Biochemist: What is the target here?

Structural biologist: It is a cytotoxic translational repressor from a toxin-antitoxin stability system of Streptomyces jumonjinensis, and our chain may be only one domain of it. In such systems, the antitoxin normally holds the toxin in check. Everything we discuss, structures and outcomes alike, is computed by a structure prediction model; no experiment has tested it.

Biochemist: These are the sequences, with the binder an antibody Fv. I number each chain, HC and LC, straight through from its first residue.
Target: MTWRVIIPTDFQQRIWDLPPGPRSALHDFVAERLRIDPHAATSPYGQDPGGPVQVRTAAVGPLITAWIVSAKSGDITLVELVHAG
Starting Fv: VH: QVQLVQSGAEVKKPGSSVKVSCKASGGTFNSKRLSWVRQAPGQGLEWMGWIFLIKGIANYAQKFQGRVIITADESSNTAYMELNSLKSEDTAVYYCAKMFIPYPGVPPELEGKLKEIWGQGTMVTVSS VL: DIVLTQTPLSLPVSLGDQASISCRSSQSLVDSDGDTFLHWYLQKPGQSPKLLIYKASYRYSGVPDRFSGSGSGTDFTLKISRVEAEDLGVYFCSQTLQGSPITFGAGTKLELK

Backbone model:
């Protein structure tokens, strides 16, 4: 299965505003882990882990991230990005 | 600082509906998830659901499934909770909140730096 | 749904006392990563709830160190080492093990004797 990572426009600007370190860490996480195996890269969080749409979460350095993973569409959408640093 | 400002108190008849608004103002939203929690007079807290403002994906407590609709208007930074087929036991204060609900797989030390913000609450009274 | 049972429902104290509040869960709150998803809130009269402790034992930002949380699996305790007047109110435990539904205990009212 080929996963497509979707970064909504609002988050694109927020990612550009991150310091270079966290921004680079997020890029590497997406390219090297998330789109390859989102279930290994993240932890489950949501009301129906066996359903067609799952919320999954991960820390990426100082970033707290949440993603909607849709097995039906093969899409992974960023839905929460918080820089805790 | 970010504040959550809710719409005013409402008095409703049984069988009707209520729609409570929650507007974020005064800063940058650092989280796009909002929860709705209610509290009947003199009683405990009851989680109703949450929504991610991106994509409008909502989760609901099973008790409210089919009666509650949680929506968002990202352009106005406003979330809404609509509760249908009101009964007297729905009389409560309804809160919106950017709850700091810890995520799995996130180091707790990182999470302790995040803000939790509650709206002022909206009293909804259901009486005949 | 995961049921949280708090005891006692009312806890009369004098200022300066140590206070201890229990929360028991109908099932383990430990996930596959080993994290425990039990949290504590304080609600003062006329106010919204405020988070005190998350993941069983971590103090939220700005919470005084007289508050401590402990517990394992299904049994959890919140302790206040020396009760102050600002600590009076209703304490709720809450769980978020599966993200939803979120559930709360019925509350423990900490009040003056």
What does the site look like?

Structural biologist: Its middle is largely nonpolar strand residues, including the target's V55, A59, I64, A66, V79 and V82. Around them sit helix residues D10, F11 and R14, the loop from S43 to Q47, and P62. In the starting model HC does most of the work: F52 and I54 in CDR-H2 and Y103, L110 and L114 in CDR-H3 pack on the target, while K32 in CDR-H1 forms a salt bridge with its D10.

Biochemist: The first candidate is N30Y/I54W/E111M, all in HC. Does it show enhanced affinity over the current lead, the starting Fv?

Structural biologist: No, diminished, by prediction. In the lead, I54 packs on the target's P8, F11 and V79, while N30 in CDR-H1 and E111 in CDR-H3 make only light contact. The model gives no reliable pose for the variant, so its new contacts are unknown. Tryptophan is much bulkier than isoleucine and may not fit at 54, but three mutations came together and the blame can't be assigned. The starting Fv stays the lead.

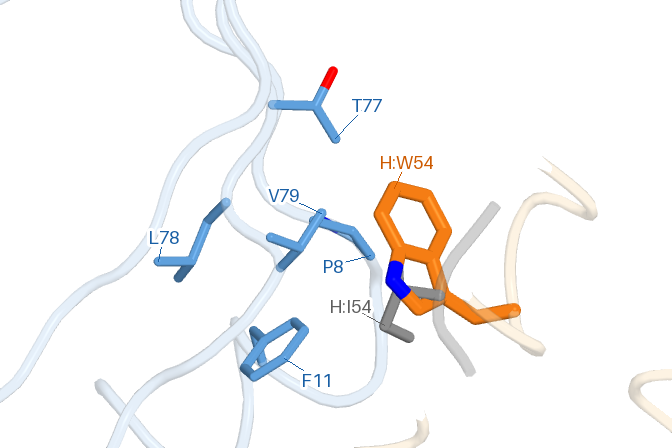
HC I54W near the target's P8, F11, T77, L78 and V79, with the old side chain gray, the new one orange and the target blue. Dashes in these pictures mark polar contacts in a single prediction; a bond that most other predictions lack is treated as absent in the text.

Biochemist: Next is N59S/P104V in HC. Is it harmful or helpful to the complex?

Structural biologist: Harmful, and severely so in the predictions. P104 in CDR-H3 packs on the target's S43 and Y45, and its backbone hydrogen-bonds to T57. N59 in CDR-H2 only grazes Q47. The variant's pose can't be trusted, so we don't see what replaces those contacts. One possible reason is that valine lacks proline's rigid ring, though N59S may contribute. The lead is unchanged.

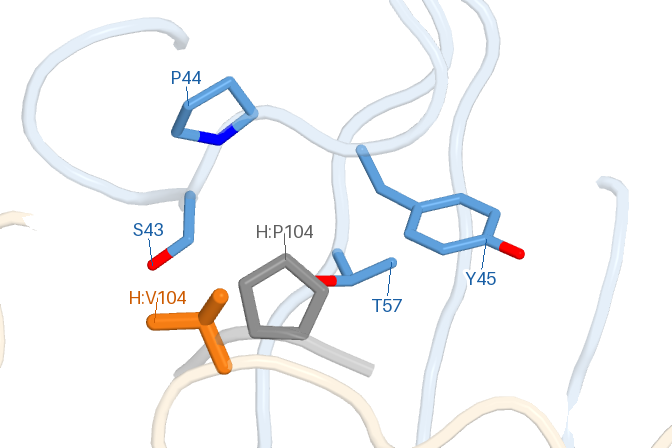
HC P104V near the target's S43, P44, Y45 and T57.

Biochemist: Then HC L114G with LC G99T. Is this candidate a stronger binder than the current lead?

Structural biologist: No, weaker, as modelled. L114, in CDR-H3, packs on the target's I64, V82 and A84. G99, in CDR-L3, lies lightly against Y45 and G46. No dependable pose comes back for the pair. Glycine has no side chain to cover that nonpolar patch, which probably hurts, but G99T isn't tested separately. We keep the same lead.

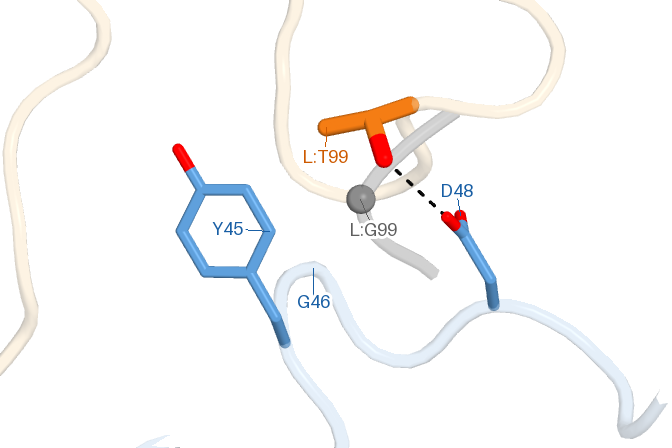
LC G99T near the target's Y45, G46 and D48.

Biochemist: What is the effect of HC K32V/F52M plus LC T96I on binding?

Structural biologist: Negative, the model predicts. K32 has its salt bridge with the target's D10, although R14, of like charge, is close by. F52 packs on V55, V79 and E80, and T96 in CDR-L3 has no steady contact to lose. The variant's own contacts can't be read with confidence. Valine has no charge to pair with D10, and methionine gives up the aromatic ring; either could matter. The starting Fv remains the lead.

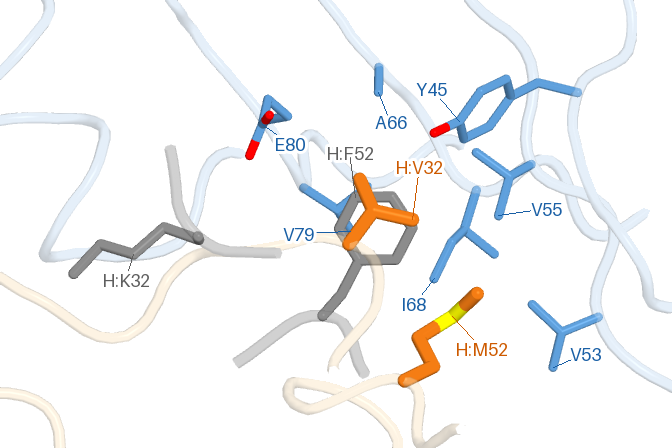
HC K32V and F52M near the target's Y45, V53, V55, A66, I68, V79 and E80.

Biochemist: Now HC F29Q/N30S with LC Q98M. In which direction does that shift affinity?

Structural biologist: Upward; affinity is predicted to rise, so this becomes the current lead. In CDR-H1, F29 and N30 had only brushed the target. Now Q29 packs on its R14, and the backbones of S30 and T28 both hydrogen-bond to R14. In CDR-L3, M98 keeps the backbone-to-backbone bond with G46 that Q98 had, and adds packing on P44 and P49. Methionine's nonpolar side chain plausibly suits those prolines better than glutamine's polar one. There are losses too, including the hydrogen bond from HC Y103 to E80. The three mutations share the credit.

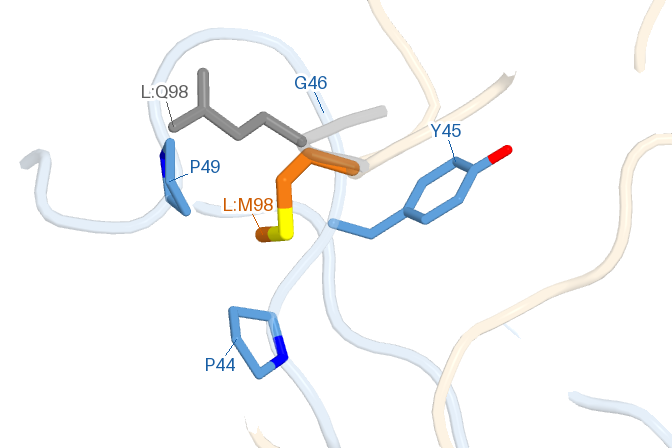
LC Q98M near the target's P44, Y45, G46 and P49.

Biochemist: On that lead, take HC F52L/I54S with LC D33T. Is it better, worse or the same for binding?

Structural biologist: Worse, and by a wide margin in the predictions. F52 had packed on the target's V55, A66 and V79, but L52 keeps only V79. I54 had packed on P8, D10 and F11; S54 keeps F11 and adds a side-chain hydrogen bond to the backbone of V79. T33 in CDR-L1 touches S43 as lightly as D33 did. A likely reason is that the smaller side chains at 52 and 54 cover less nonpolar surface, and the new hydrogen bond doesn't make up for it. The lead holds.

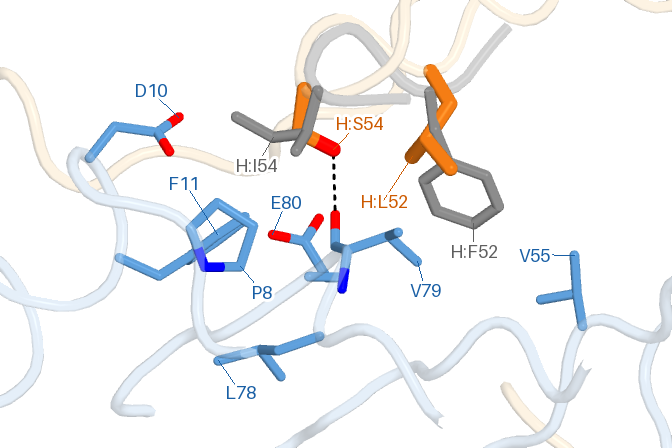
HC F52L and I54S near the target's P8, D10, F11, V55, L78, V79 and E80.

Biochemist: HC L110I with LC D33H: does this variant show enhanced affinity over the current lead?

Structural biologist: Yes, enhanced, according to the model, and it becomes the new lead. The contacts don't explain why. L110, in CDR-H3, had packed on the target's P62, I64 and A84, whereas I110 packs on A84 alone. H33 touches S43 no more firmly than D33 did. Elsewhere, HC I54 picks up packing on V79. Isoleucine is as nonpolar as leucine, so the character of position 110 is at least kept. We can't say which mutation helps.

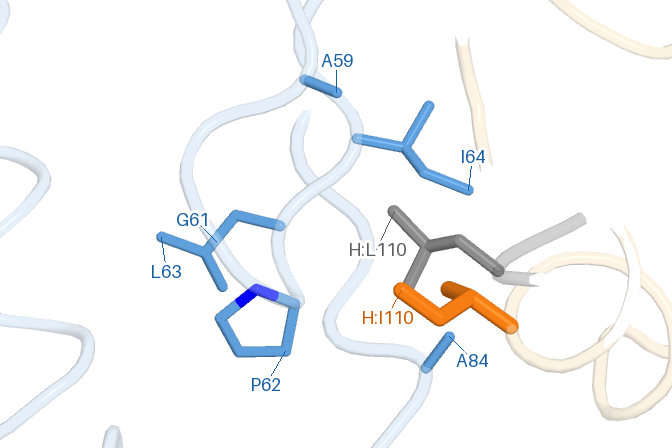
HC L110I near the target's A59, G61, P62, L63, I64 and A84.

Biochemist: Is Y103V/L114V in HC harmful or helpful?

Structural biologist: Neither; it is predicted to be roughly neutral, and it isn't carried forward. Y103 had packed on the target's Y45, T57 and I64. V103 gives up Y45, keeps the other two and adds A59. V114 retains V82 and A84 but drops I64. P104 loses its packing on S43 and Y45, while F52 and I101 gain contact with Y45. Valine is still nonpolar, which may be why both positions tolerate it.

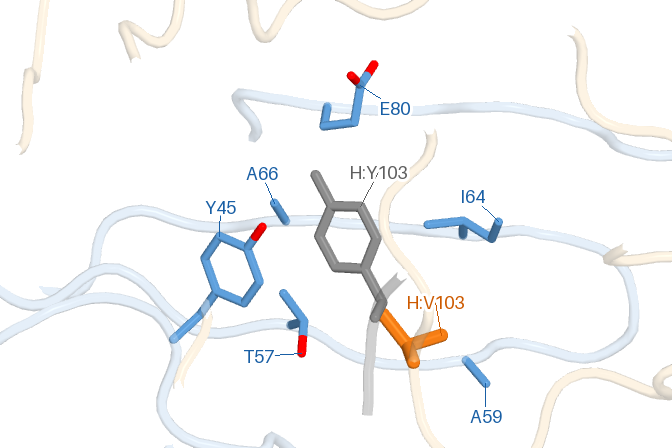
HC Y103V near the target's Y45, T57, A59, I64, A66 and E80.

Biochemist: What about F52N/I54N in HC? Is it a stronger binder than the current lead?

Structural biologist: No, much weaker by prediction. F52 packs on the target's V55, A66, V79 and E80, and I54 on P8, F11 and V79. The model can't place the variant convincingly. Asparagine is polar and smaller than either residue, so it is probably a poor match for such a nonpolar area. The two changes aren't separated, and the lead stands.

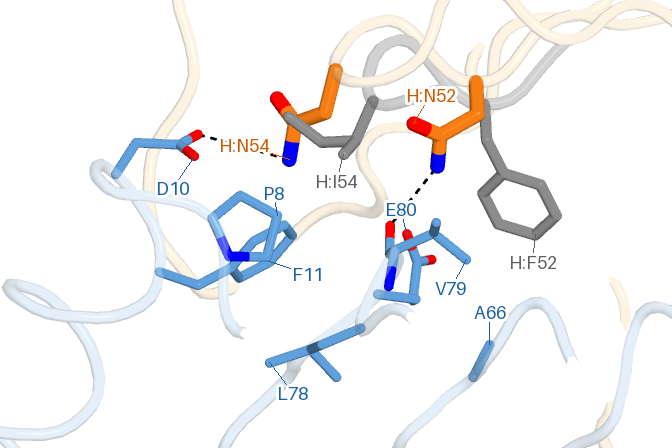
HC F52N and I54N near the target's P8, D10, F11, A66, L78, V79 and E80.

Biochemist: And the effect of F52S/I57V/L114G in HC?

Structural biologist: Negative, strongly so in the predictions. The lead has F52 in its usual place, I57 of CDR-H2 packing on the target's I68, and L114 on I64, V82 and A84. How the variant sits is too uncertain to interpret. Serine and glycine both remove nonpolar bulk, a plausible cause, whereas I57V is a milder change whose share is unknown. The lead doesn't change.

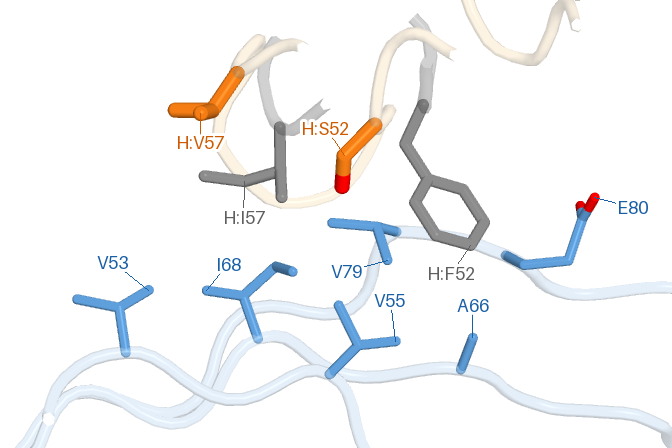
HC F52S and I57V, laid onto the earlier design's pose, near the target's V53, V55, A66, I68, V79 and E80.

Biochemist: Predict the direction for T28R/F52I/V106M in HC.

Structural biologist: Downward; affinity likely drops a long way. T28 gives a backbone hydrogen bond to the target's R14, F52 packs as before, and V106 in CDR-H3 packs on I64. None of the replacements can be seen in a trustworthy pose. Isoleucine is nonpolar but lacks phenylalanine's aromatic ring, which may count at 52. T28R and V106M could be at fault as well. We stay with the same lead.

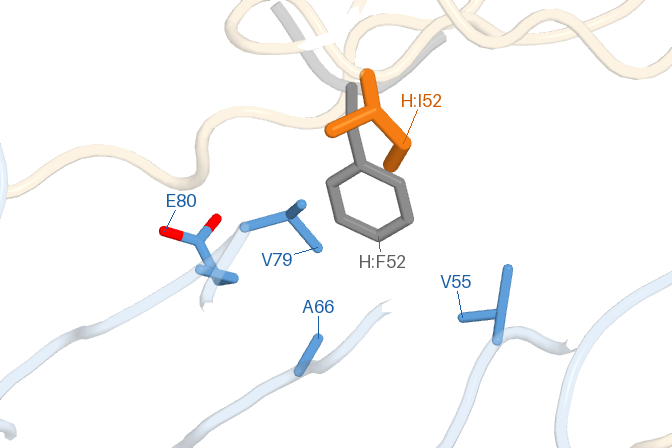
HC F52I, laid onto the earlier design's pose, near the target's V55, A66, V79 and E80.

Biochemist: Is T28N/A58G in HC better, worse or the same as the current lead?

Structural biologist: Better, the model predicts, so it takes over as the lead. The visible changes are small. N28 makes the same backbone hydrogen bond to the target's R14 that T28 made, and position 58 in CDR-H2 has no steady contact with either residue. The one gain is a hydrogen bond from LC H33 to S43. That may help, but the contacts give no firm explanation, and neither mutation can claim the credit.

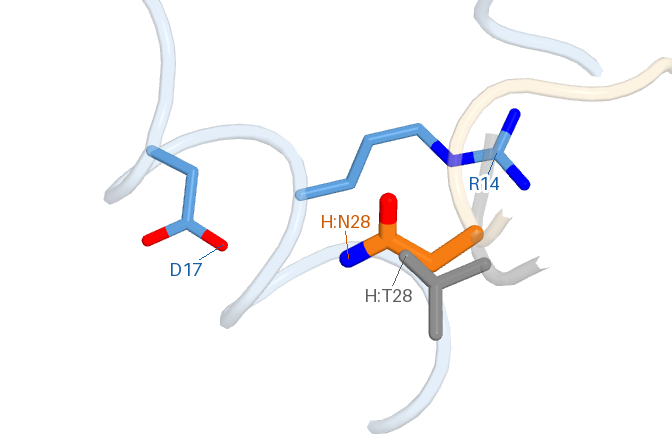
HC T28N near the target's R14 and D17.

Biochemist: Does N59R/L114F in HC show enhanced affinity over that lead?

Structural biologist: No, greatly diminished, as computed. In the lead, N59 packs on the target's G46 and Q47, and its side chain hydrogen-bonds to the backbone of Q47. R59 has only faint contact with G46, D48, V53 and V55. F114 packs on V82 but loses I64 and A84. The backbone bond from HC Y60 to Q47 goes too, as does the one from LC H33 to S43. Arginine, longer and charged, seems a poor stand-in for a compact amide, though L114F may share the blame. The lead is kept.

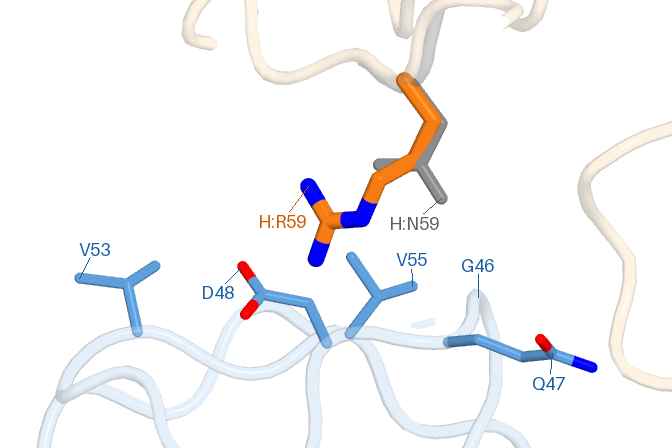
HC N59R near the target's G46, Q47, D48, V53 and V55.

Biochemist: HC F52I/P104A with LC M98Q: harmful or helpful to the complex?

Structural biologist: Harmful, with a large predicted loss. The lead has F52 on the target's V55, A66, V79 and E80, P104 on S43 and Y45, and M98 on P44 and P49. M98Q restores the starting residue. The variant's pose is unreliable, so its contacts stay unknown. Each mutation removes something: an aromatic ring, proline's ring or a nonpolar side chain. Which loss matters most can't be told, and the lead remains.

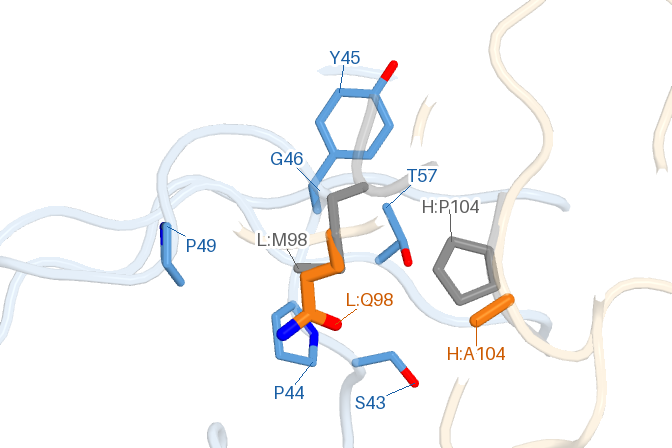
HC P104A and LC M98Q near the target's S43, P44, Y45, G46, P49 and T57.

Biochemist: Is HC I57S with LC S100H a stronger binder than the current lead?

Structural biologist: No, far weaker in the model. I57 had packed on the target's I68; S57 sits against V53 instead. In CDR-L3, S100 had packed on G46 and hydrogen-bonded to Q47, but H100 only skims both. HC F52 also loses A66 and E80. New contacts from LC M98 to Y45 and LC G99 to G46 don't compensate. Serine is small and polar, so it probably serves I68 poorly, and histidine's bulk may not suit position 100. The lead is unchanged.

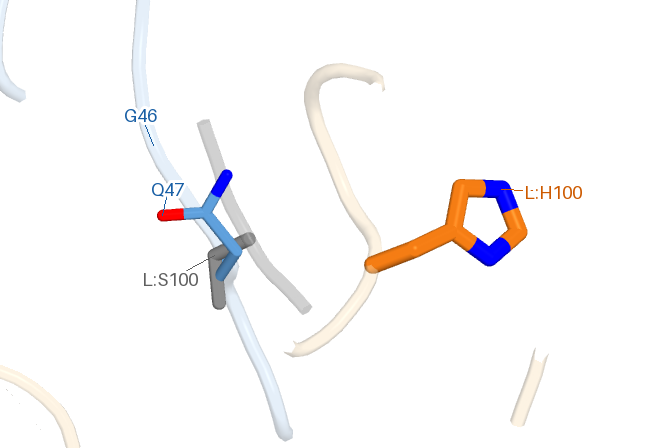
LC S100H near the target's G46 and Q47.

Biochemist: What is the effect of Y103I/L114I in HC?

Structural biologist: Neutral, by prediction, so the lead stays. I103 keeps the target's T57 and I64 and adds A58 and A59. I114 holds the same I64, V82 and A84 as L114. Against that, P104 loses S43 and Y45, and LC H33 loses its hydrogen bond to S43. Isoleucine remains nonpolar at both positions, which may explain why little changes.

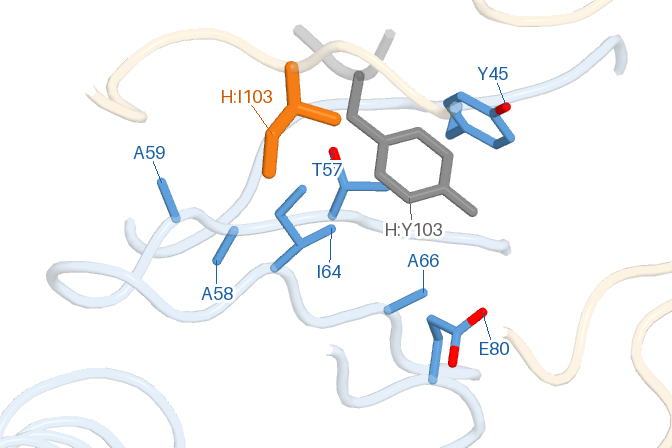
HC Y103I near the target's Y45, T57, A58, A59, I64, A66 and E80.

Biochemist: In which direction does N28W/N59Y in HC shift affinity?

Structural biologist: Downward, and the predicted drop is large. W28 has no steady contact, so the backbone hydrogen bond to the target's R14 is gone. Y59 still packs on G46 but loses Q47, including the side-chain hydrogen bond to its backbone. Y103 gains packing and a hydrogen bond with E80, yet K32 loses its backbone bond to that residue. Tyrosine's bulky ring probably can't replace N59's small amide, though N28W may be equally to blame. The lead holds.

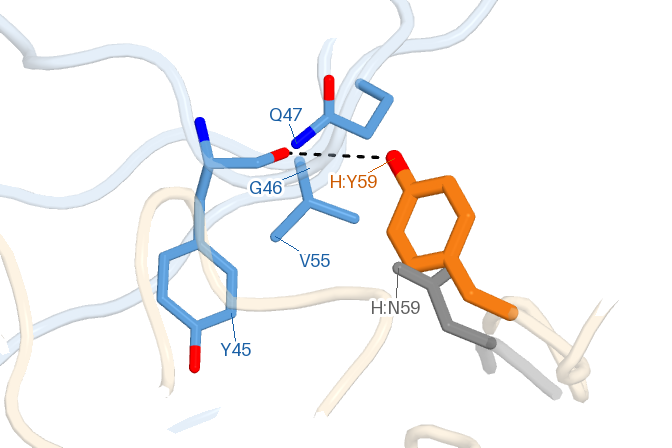
HC N59Y near the target's Y45, G46, Q47 and V55.

Biochemist: So which design comes out best overall?

Structural biologist: The lead from T28N/A58G. Relative to the starting Fv it carries T28N, F29Q, N30S, A58G and L110I in HC, and D33H and Q98M in LC. It is predicted to be far better than the start, with a confidently modelled interface, but whether it really binds is unknown.
Final Fv: VH: QVQLVQSGAEVKKPGSSVKVSCKASGGNQSSKRLSWVRQAPGQGLEWMGWIFLIKGIGNYAQKFQGRVIITADESSNTAYMELNSLKSEDTAVYYCAKMFIPYPGVPPEIEGKLKEIWGQGTMVTVSS VL: DIVLTQTPLSLPVSLGDQASISCRSSQSLVDSHGDTFLHWYLQKPGQSPKLLIYKASYRYSGVPDRFSGSGSGTDFTLKISRVEAEDLGVYFCSQTLMGSPITFGAGTKLELK

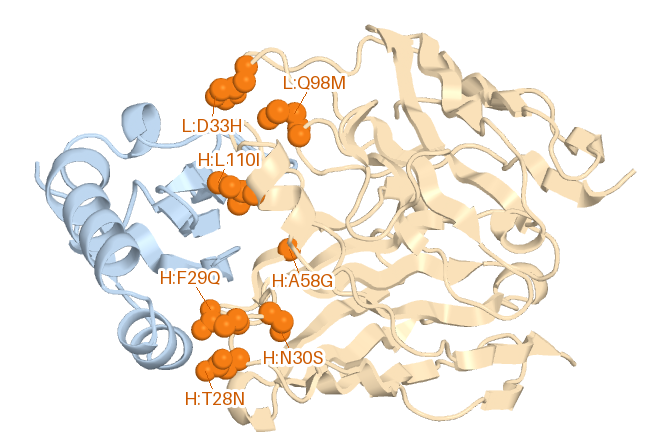
The whole final complex, target pale blue and binder pale orange, with the side chains that differ from the start as orange spheres.

Biochemist: What does this target want from a binder, then?

Structural biologist: The predictions favor a nonpolar HC core. At 52 they favor phenylalanine: methionine, leucine, isoleucine, asparagine and serine all appear in losing candidates, though always beside other mutations. At 54, isoleucine packs on the target's P8, F11 and V79, and tryptophan, serine and asparagine all come with losses. Isoleucine at 57, facing I68, also looks worth keeping.

CDR-H3 is more forgiving. Position 103 accepts tyrosine, valine or isoleucine, and 114 accepts leucine, isoleucine or valine. Glycine at 114 is best avoided, and phenylalanine there is doubtful. Position 110 works as leucine or isoleucine. Proline at 104 seems the safer choice, since both replacements come with large losses, yet the neutral candidates lose its packing without a penalty.

Biochemist: And the polar edges?

Structural biologist: Keep N59, whose side chain bonds to the backbone of the target's Q47; serine, arginine and tyrosine all sit in much weaker candidates. Keep K32 for its salt bridge with D10, on the evidence of a single mixed candidate. In CDR-H1, N28, Q29 and S30 are favored around R14, while arginine or tryptophan at 28 is a risk. In LC, methionine at 98 suits P44 and P49, and a small serine at 100 suits G46 and Q47. Histidine at 33 can reach S43, but its own value is unproven. Above all, avoid putting small or polar side chains into the nonpolar center. Most of these mutations were tried in combination, so testing them singly would show which ones matter.